Student: A phenylalanine sits among glutamates on a helix of our target, a bacterial Stage 0 sporulation protein A homolog.

The target sequence is MPKKKIMVIDDNKEFLEELQEMLNLTGYDTVVFSDGTSALKMVSKIKPDVILLDLKLGKKSGFHVASELKRFRKTANIPIIGMTGFYVEKEHAKRMNTVGVKTFLIKPFDSSEAIAKIKAVLKKKK

The starting minibinder is QPPRGRTFLERYSQARSPEERRRIRAEAIARYMQYFFGSPDPANRAAVEAFFDRWFALFDALLRQ

Predicted complex (target, then binder):
């Protein structure tokens, strides 16, 4: 079976590298982007099975990236797991639901929680 | 000596002494406190320690399979 491809978008390179290594060891093919603009340019070529999207991407909101992904027909059906900070979870979850992002990880999250969420969204993908 | 741009989890796994492990863990926790919370505020240390220790536990288990 070909490996499922995970795209991770987060502006912290150390976290990206740790998450990429963990997901690869779990059996995924993981690509990482440190900014939303680069990710948006490449997403149609990469065709990830799941996107992990940090809601706080430096100067730009992860809301904008999620909105763009959901508007473009070729990428609208890719499941997105939002990654959010603990203290702003409720407000960010509400805003992200308006663009169809319904699954979240609250930082700092366990690696097993991340893997469980990925497995859950991959099972629902139709 | 292997050439390294190693992650914190790789460095921790490959550490050759208890002192080296403690130093790597302390470095990782400090960096992740800054990343997750924007400061080295000790009030958040326990959460970041749990994060590192649980991530390492899975990392180590996966290396063994």
């Amino acid at each position: 079976m070909p490996k499922k491809k995970i795209m991770v978008i987060d502006d912290n390179k150390e976290f990206l590298e740790e998450l990429q290594e963990m997901l690869n060891l779990t059996g995924y093919d993981t690509v990482v982007f440190s900014d939303g603009t680069s990710a948006l340019k490449m997403v149609s070529k990469i065709k990830p099975d799941v996107i992990l999207l940090d809601l706080k991407l430096g100067k730009k909101s992860g809301f904008h990236v999620a909105s763009e992904l959901k508007r473009f027909r070729k990428t609208a059906n890719i499941p997105i797991i939002g990654m959010t900070g603990f203290y702003v979870e409720k407000e960010h979850a509400k805003r992200m639901n308006t663009v169809g992002v319904k699954t979240f990880l609250i930082k700092p999250f366990d690696s097993s929680e991340a893997i469980a969420k990925i497995k859950a969204v991959l099972k629902k993908k139709k | 000596q292997p050439p390294r741009g190693r992650t914190f989890l790789e460095r921790y796994s490959q550490a050759r002494s208890p002192e080296e492990r403690r130093r790597i863990r302390a470095e990782a926790i400090a960096r992740y406190m800054q990343y997750f919370f924007g400061s080295p505020d000790p009030a958040n240390r326990a959460a970041v320690e749990a994060f590192f220790d649980r991530w390492f536990a899975l990392f180590d288990a996966l290396l063994r399979q």

What surrounds that phenylalanine?

Tutor: The target's Phe15 shares its helix with Glu14, Glu17, Glu18, Glu21, Met22 and Leu25, and the site extends to a loop running from Lys107 to Asp110. None of these binders has been made or tested, so structures and outcomes alike are computed.

Student: Each variant mutates the binder and is compared with the current lead. What does F51W do? Phe51, on the third helix, rests against the target's Phe15 and Pro108.

Tutor: It ranks better and becomes the current lead. Trp51 gives up Phe15, keeps Pro108 and hydrogen-bonds to the target's Phe109 backbone, which phenylalanine cannot do. That bond may contribute.

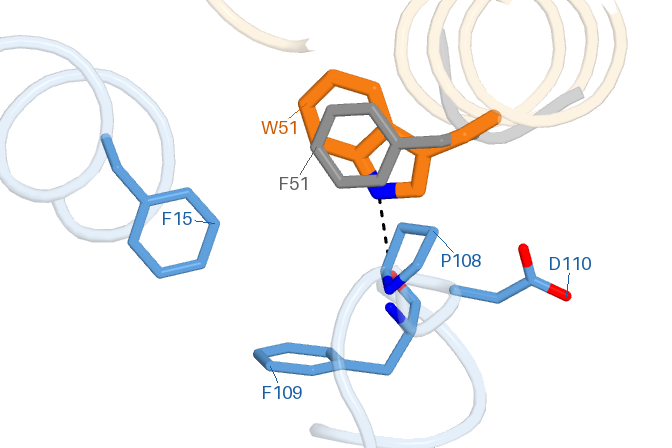
F51W near the target's Phe15, Pro108 and Phe109, with the old side chain gray, the new one orange and target residues blue. Here and below, any dashes link polar atoms that lie close in one sampled model; the text goes by what most predictions agree on, which may be fewer bonds.

Student: And E10G? Glu10, on the first helix, lies against the target's similarly charged Glu21.

Tutor: The ranking hardly moves, so the lead stays. Gly10 has no lasting target contact; perhaps lost packing offsets the relief from repulsion.

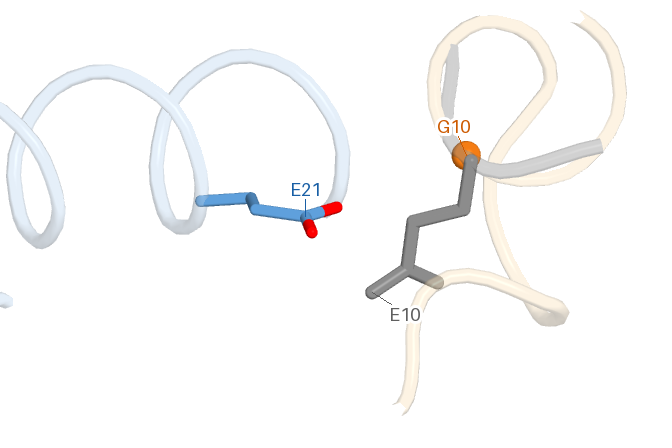
E10G beside the target's Glu21.

Student: In the opening loop, Thr7 touches the target's Glu17 and Glu18 and hydrogen-bonds to Glu21. What about T7Y?

Tutor: By the model, it is far less likely to bind. No reliable pose emerges, so I can only suggest that the ring is too bulky here.

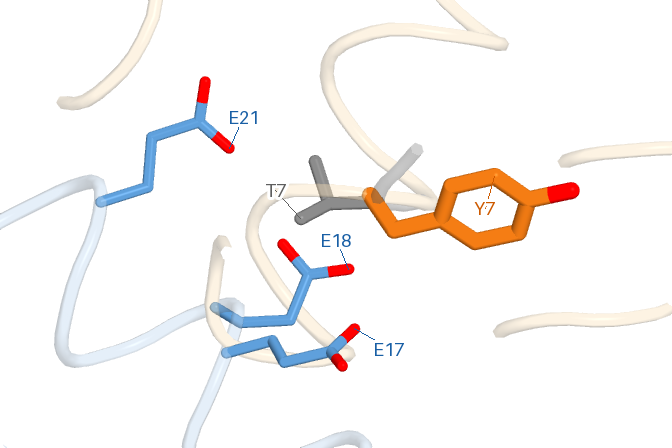
T7Y laid onto the earlier design's pose, near the target's Glu17, Glu18 and Glu21.

Student: F36I changes a second-helix ring that contacts the target's Phe15, Lys107 and Pro108.

Tutor: That is predicted to destabilize the complex greatly. Ile36 still reaches Lys107 and Pro108 but not Phe15, and neighboring Phe37 loses the target's Tyr87. A flat ring may fit this surface better than a branched chain.

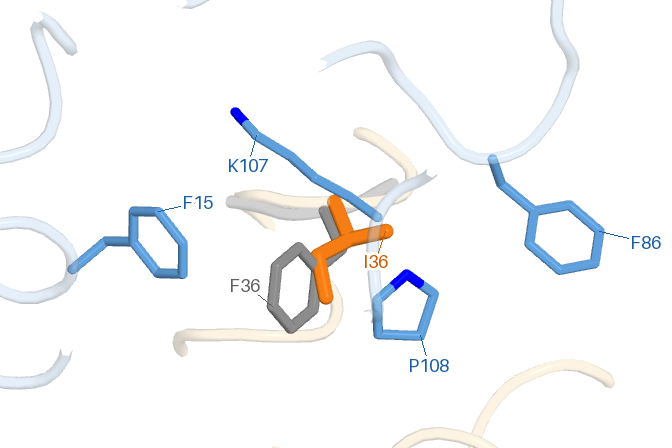
F36I with the target's Phe15, Phe86, Lys107 and Pro108.

Student: Arg31, on the same helix, forms a salt bridge with the target's Glu14. How does R31T fare?

Tutor: About level with the current lead, which stays. Thr31 simply rests against Glu14, so the bridge seems dispensable, perhaps because water competes for such charges.

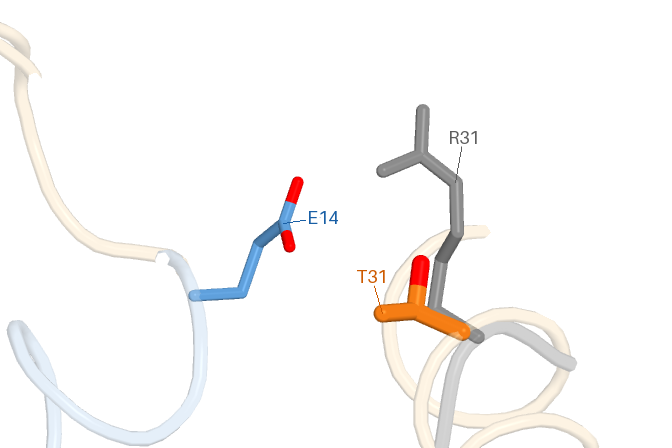
R31T beside the target's Glu14.

Student: What of F37W, where Phe37 lies against the target's Phe86 and Tyr87?

Tutor: It ranks worse. Trp37 keeps Phe86 but trades Tyr87 for Pro108, and the binder's Tyr32 loses a hydrogen bond to the target's Glu14 backbone. The larger ring may nudge the helix.

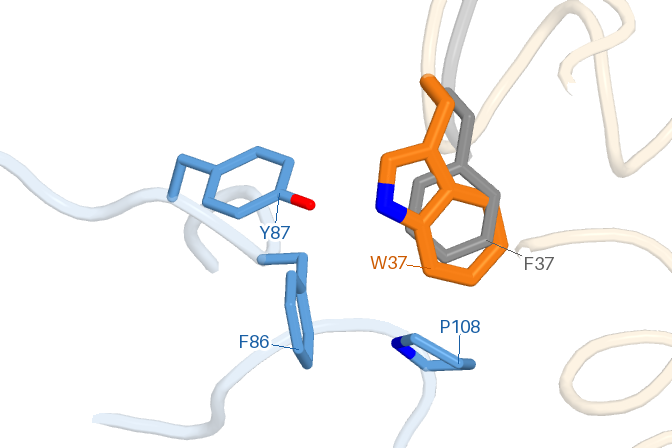
F37W with the target's Phe86, Tyr87 and Pro108.

Student: On the third helix, Phe59 covers the target's Glu21, Met22 and Leu25. What happens with F59L?

Tutor: Predicted binding is weaker. Leu59 only grazes Leu25, so it probably lacks the reach to cover that patch.

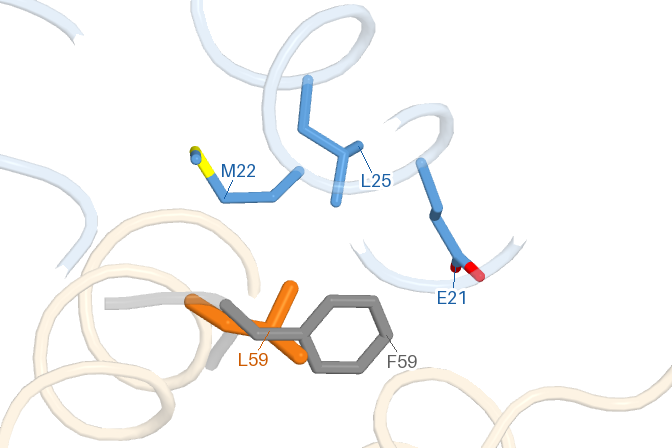
F59L facing the target's Glu21, Met22 and Leu25.

Student: And M33A? Met33, on the second helix, has no persistent contact with the target.

Tutor: The ranking is essentially unchanged, and we keep the current lead. Ala33 makes no lasting contact either, which fits a position outside the interface.

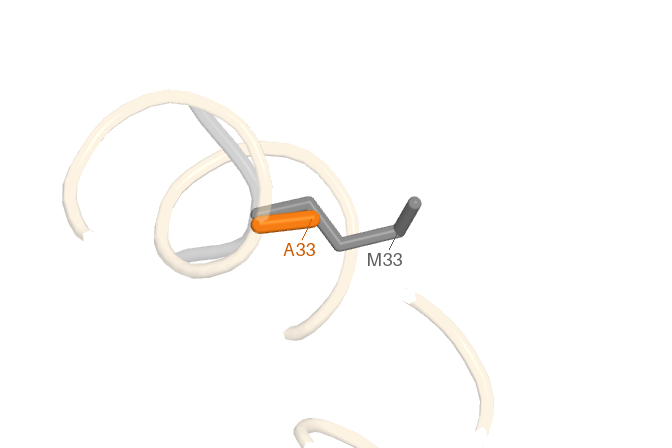
M33A, with no target residue close enough to draw.

Student: What does F59Y do to the ring lying over the target's Glu21, Met22 and Leu25?

Tutor: It is expected to enhance affinity greatly, and it joins Trp51 in the current lead. Tyr59 keeps that packing and adds a hydrogen bond to Glu21, while the binder's Tyr32 and Trp55 gain bonds to the target's Glu18. Tyrosine likely suits a greasy patch with an acidic rim, offering a ring to one and a hydroxyl to the other.

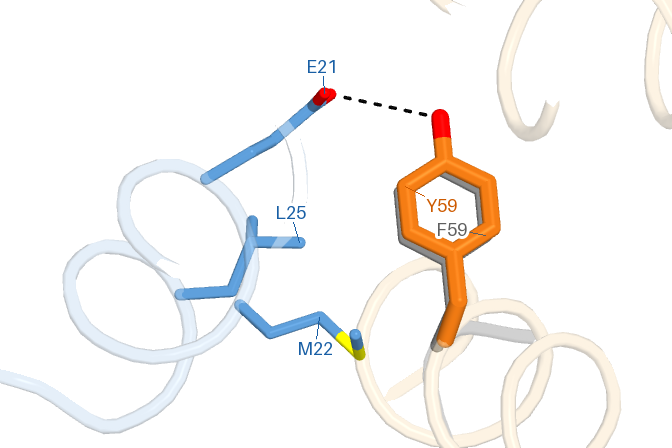
F59Y facing the target's Glu21, Met22 and Leu25.

Student: Arg4, in the opening loop, now leans on the target's Glu17. How about R4S?

Tutor: The model finds it less likely to bind. Ser4 holds no steady contact, and the binder's Gln65 loses its bond to the target's Leu25 backbone. A long, positive side chain plausibly suits this acidic face.

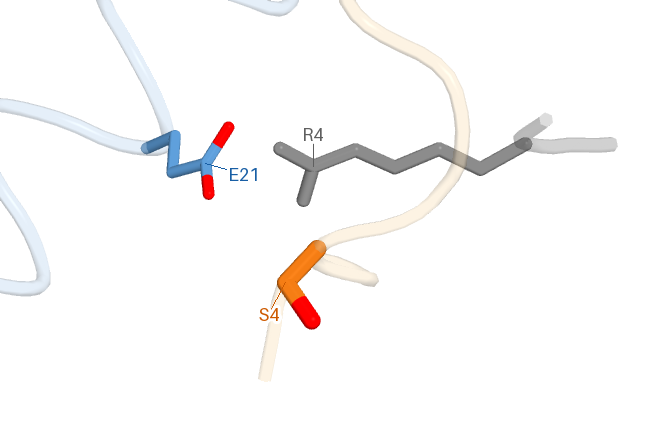
R4S near the target's Glu21, with the old binder laid onto the new pose.

Student: In this lead, Phe36 sits against the target's Lys107 and Pro108. What about F36L?

Tutor: It ranks far worse. Leu36 touches both residues, but the binder's Tyr32 loses hydrogen bonds to the target's Glu14 and Glu18. Taken with isoleucine, this suggests that the ring's shape helps seat the second helix.

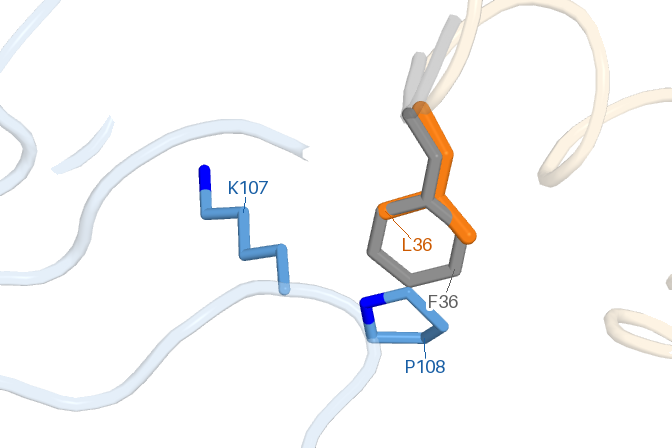
F36L beside the target's Lys107 and Pro108.

Student: Tyr32, on that helix, packs against the target's Glu14, Phe15 and Glu18, hydrogen-bonding to the first two backbones and to Glu18. What does Y32F do?

Tutor: It is expected to reduce affinity. Phe32 preserves the packing but makes none of those bonds, so the hydroxyl appears to matter.

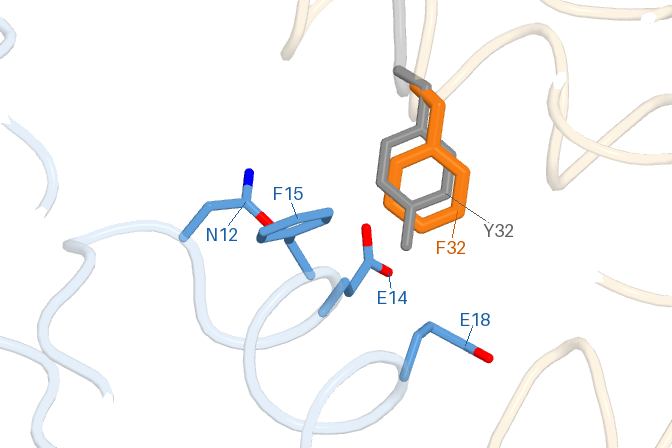
Y32F with the target's Asn12, Glu14, Phe15 and Glu18.

Student: And Y59A? Tyr59 bonds to the target's Glu21 and covers Met22 and Leu25.

Tutor: The variant is predicted to bind much more weakly. Ala59 merely brushes Met22 and Leu25 and has no bond to Glu21. As with leucine, the patch is probably left underfilled.

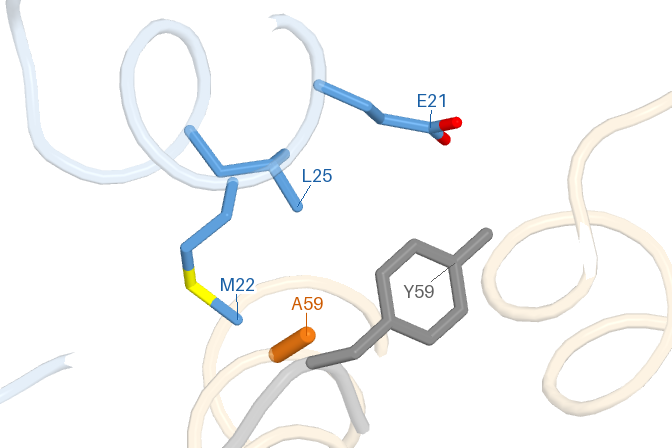
Y59A facing the target's Glu21, Met22 and Leu25.

Student: W51L replaces the tryptophan that touches the target's Pro108 and bonds to the Phe109 backbone.

Tutor: It ranks about the same, and Trp51 stays. Leu51 rests on the target's Asp110 instead, while the binder's Phe36 picks up Phe15 and Phe109. That repacking may compensate; the tryptophan's bond does not look essential in this lead.

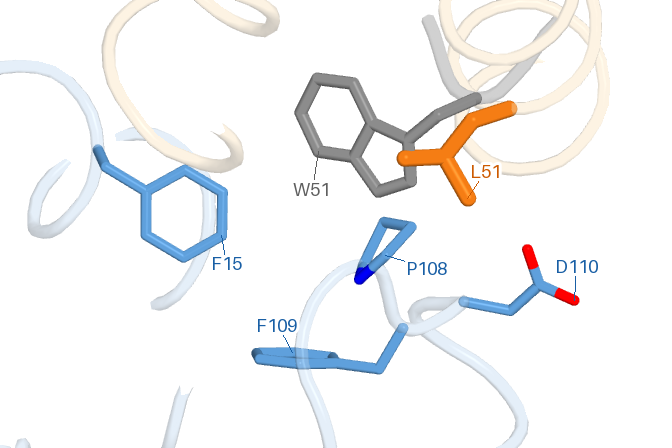
W51L with the target's Phe15, Pro108, Phe109 and Asp110.

Student: Late in the third helix, Leu62 contacts the target's Met22 and Leu25. What comes of L62W?

Tutor: It ranks far worse, and the model cannot place the binder with confidence. Crowding is a reasonable guess, but there are no dependable contacts to confirm it.

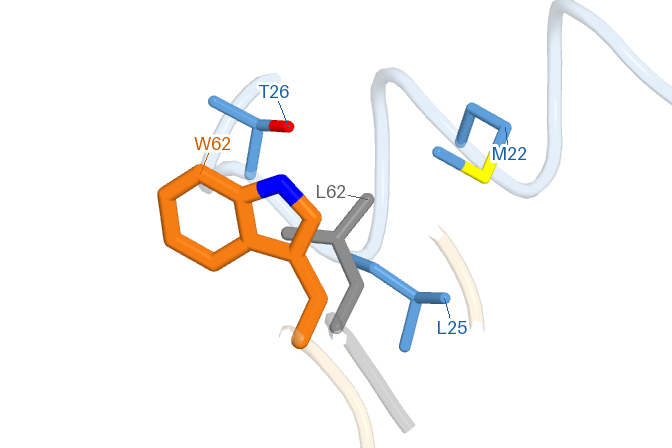
L62W near the target's Met22, Leu25 and Thr26.

Student: What about Y32Q, given Tyr32's packing and bonds at the target's Glu14, Phe15 and Glu18?

Tutor: A large loss of affinity is predicted. Gln32 only skims Glu14 and Phe15. Polarity alone seems insufficient: the ring probably supplies packing and holds the hydroxyl in place.

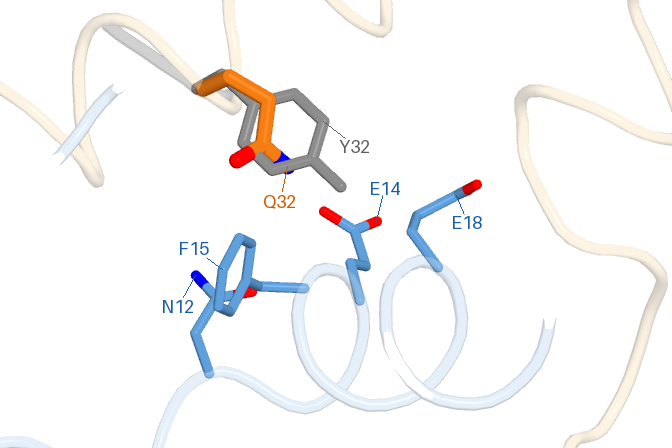
Y32Q with the target's Asn12, Glu14, Phe15 and Glu18.

Student: Leu58, on the third helix, makes only glancing contact with the target's Asp110, Ser111 and Ser112. How does L58E do?

Tutor: It is predicted to stabilize the complex, and Glu58 enters the current lead. It packs against Ser111 and hydrogen-bonds to both serines, through their backbones and side chains. They begin a target helix, where free backbone NH groups welcome a carboxylate, and that likely outweighs repulsion from nearby Asp110.

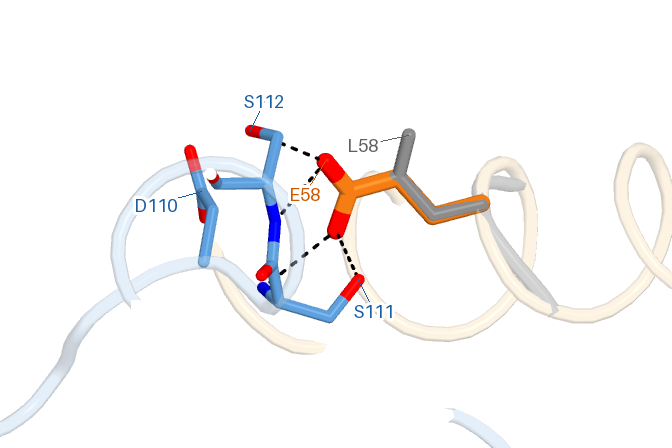
L58E beside the target's Asp110, Ser111 and Ser112.

Student: What does Y32F do in this background? Tyr32 still packs against the target's Glu14, Phe15 and Glu18, bonding to Glu18 and the Phe15 backbone.

Tutor: Again it ranks worse. Phe32 retains the packing without the bonds, reinforcing the case for the hydroxyl.

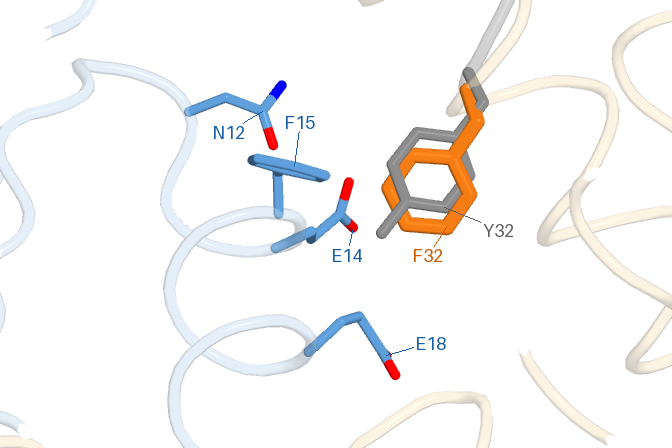
Y32F in the Glu58 background, with the target's Asn12, Glu14, Phe15 and Glu18.

Student: And Q1P? Gln1, at the binder's tip, has no regular contact with the target.

Tutor: The model sees no real difference, so the lead stands. Pro1 also stays clear of the target, which probably explains it.

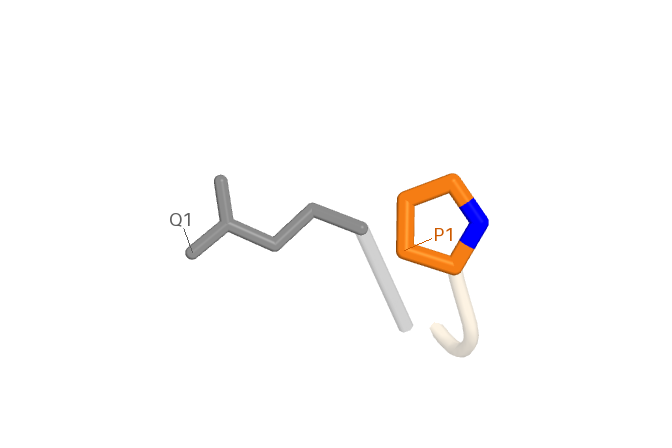
Q1P, with no target residue near enough to draw.

Student: Which design comes out best overall?

Tutor: The one carrying F51W, L58E and F59Y. It ranks far better than the start, and its interface is predicted with confidence.

Its sequence is QPPRGRTFLERYSQARSPEERRRIRAEAIARYMQYFFGSPDPANRAAVEAWFDRWFAEYDALLRQ

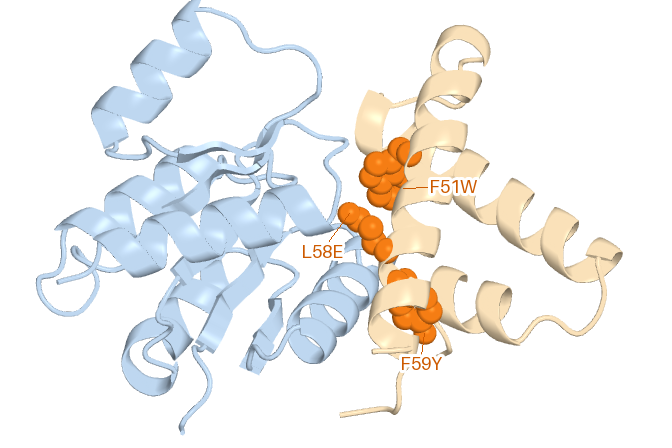
The whole final complex, with the target pale blue, the binder pale orange and side chains that differ from the start as orange spheres.

Student: So what does this target want from a binder?

Tutor: The predictions favor aromatic rings that also meet the site's acidic rim: Tyr32 against the target's Phe15 and Glu18, and Tyr59 over Met22 and Leu25, bonding to Glu21. They favor phenylalanine at binder position 36, against the target's Lys107 and Pro108, glutamate at 58 for Ser111 and Ser112, and arginine over serine at 4. Position 51 does well with tryptophan, though leucine matches it in a later lead. The binder's Tyr35 and Trp55 make extensive contacts around the target's Phe15, but no variant probes them.

Binder positions 1, 10, 31 and 33 tolerate the changes tried. The predictions argue against removing the rings at 32, 36 or 59, dropping Tyr32's hydroxyl, or adding bulk at 7, 37 or 62.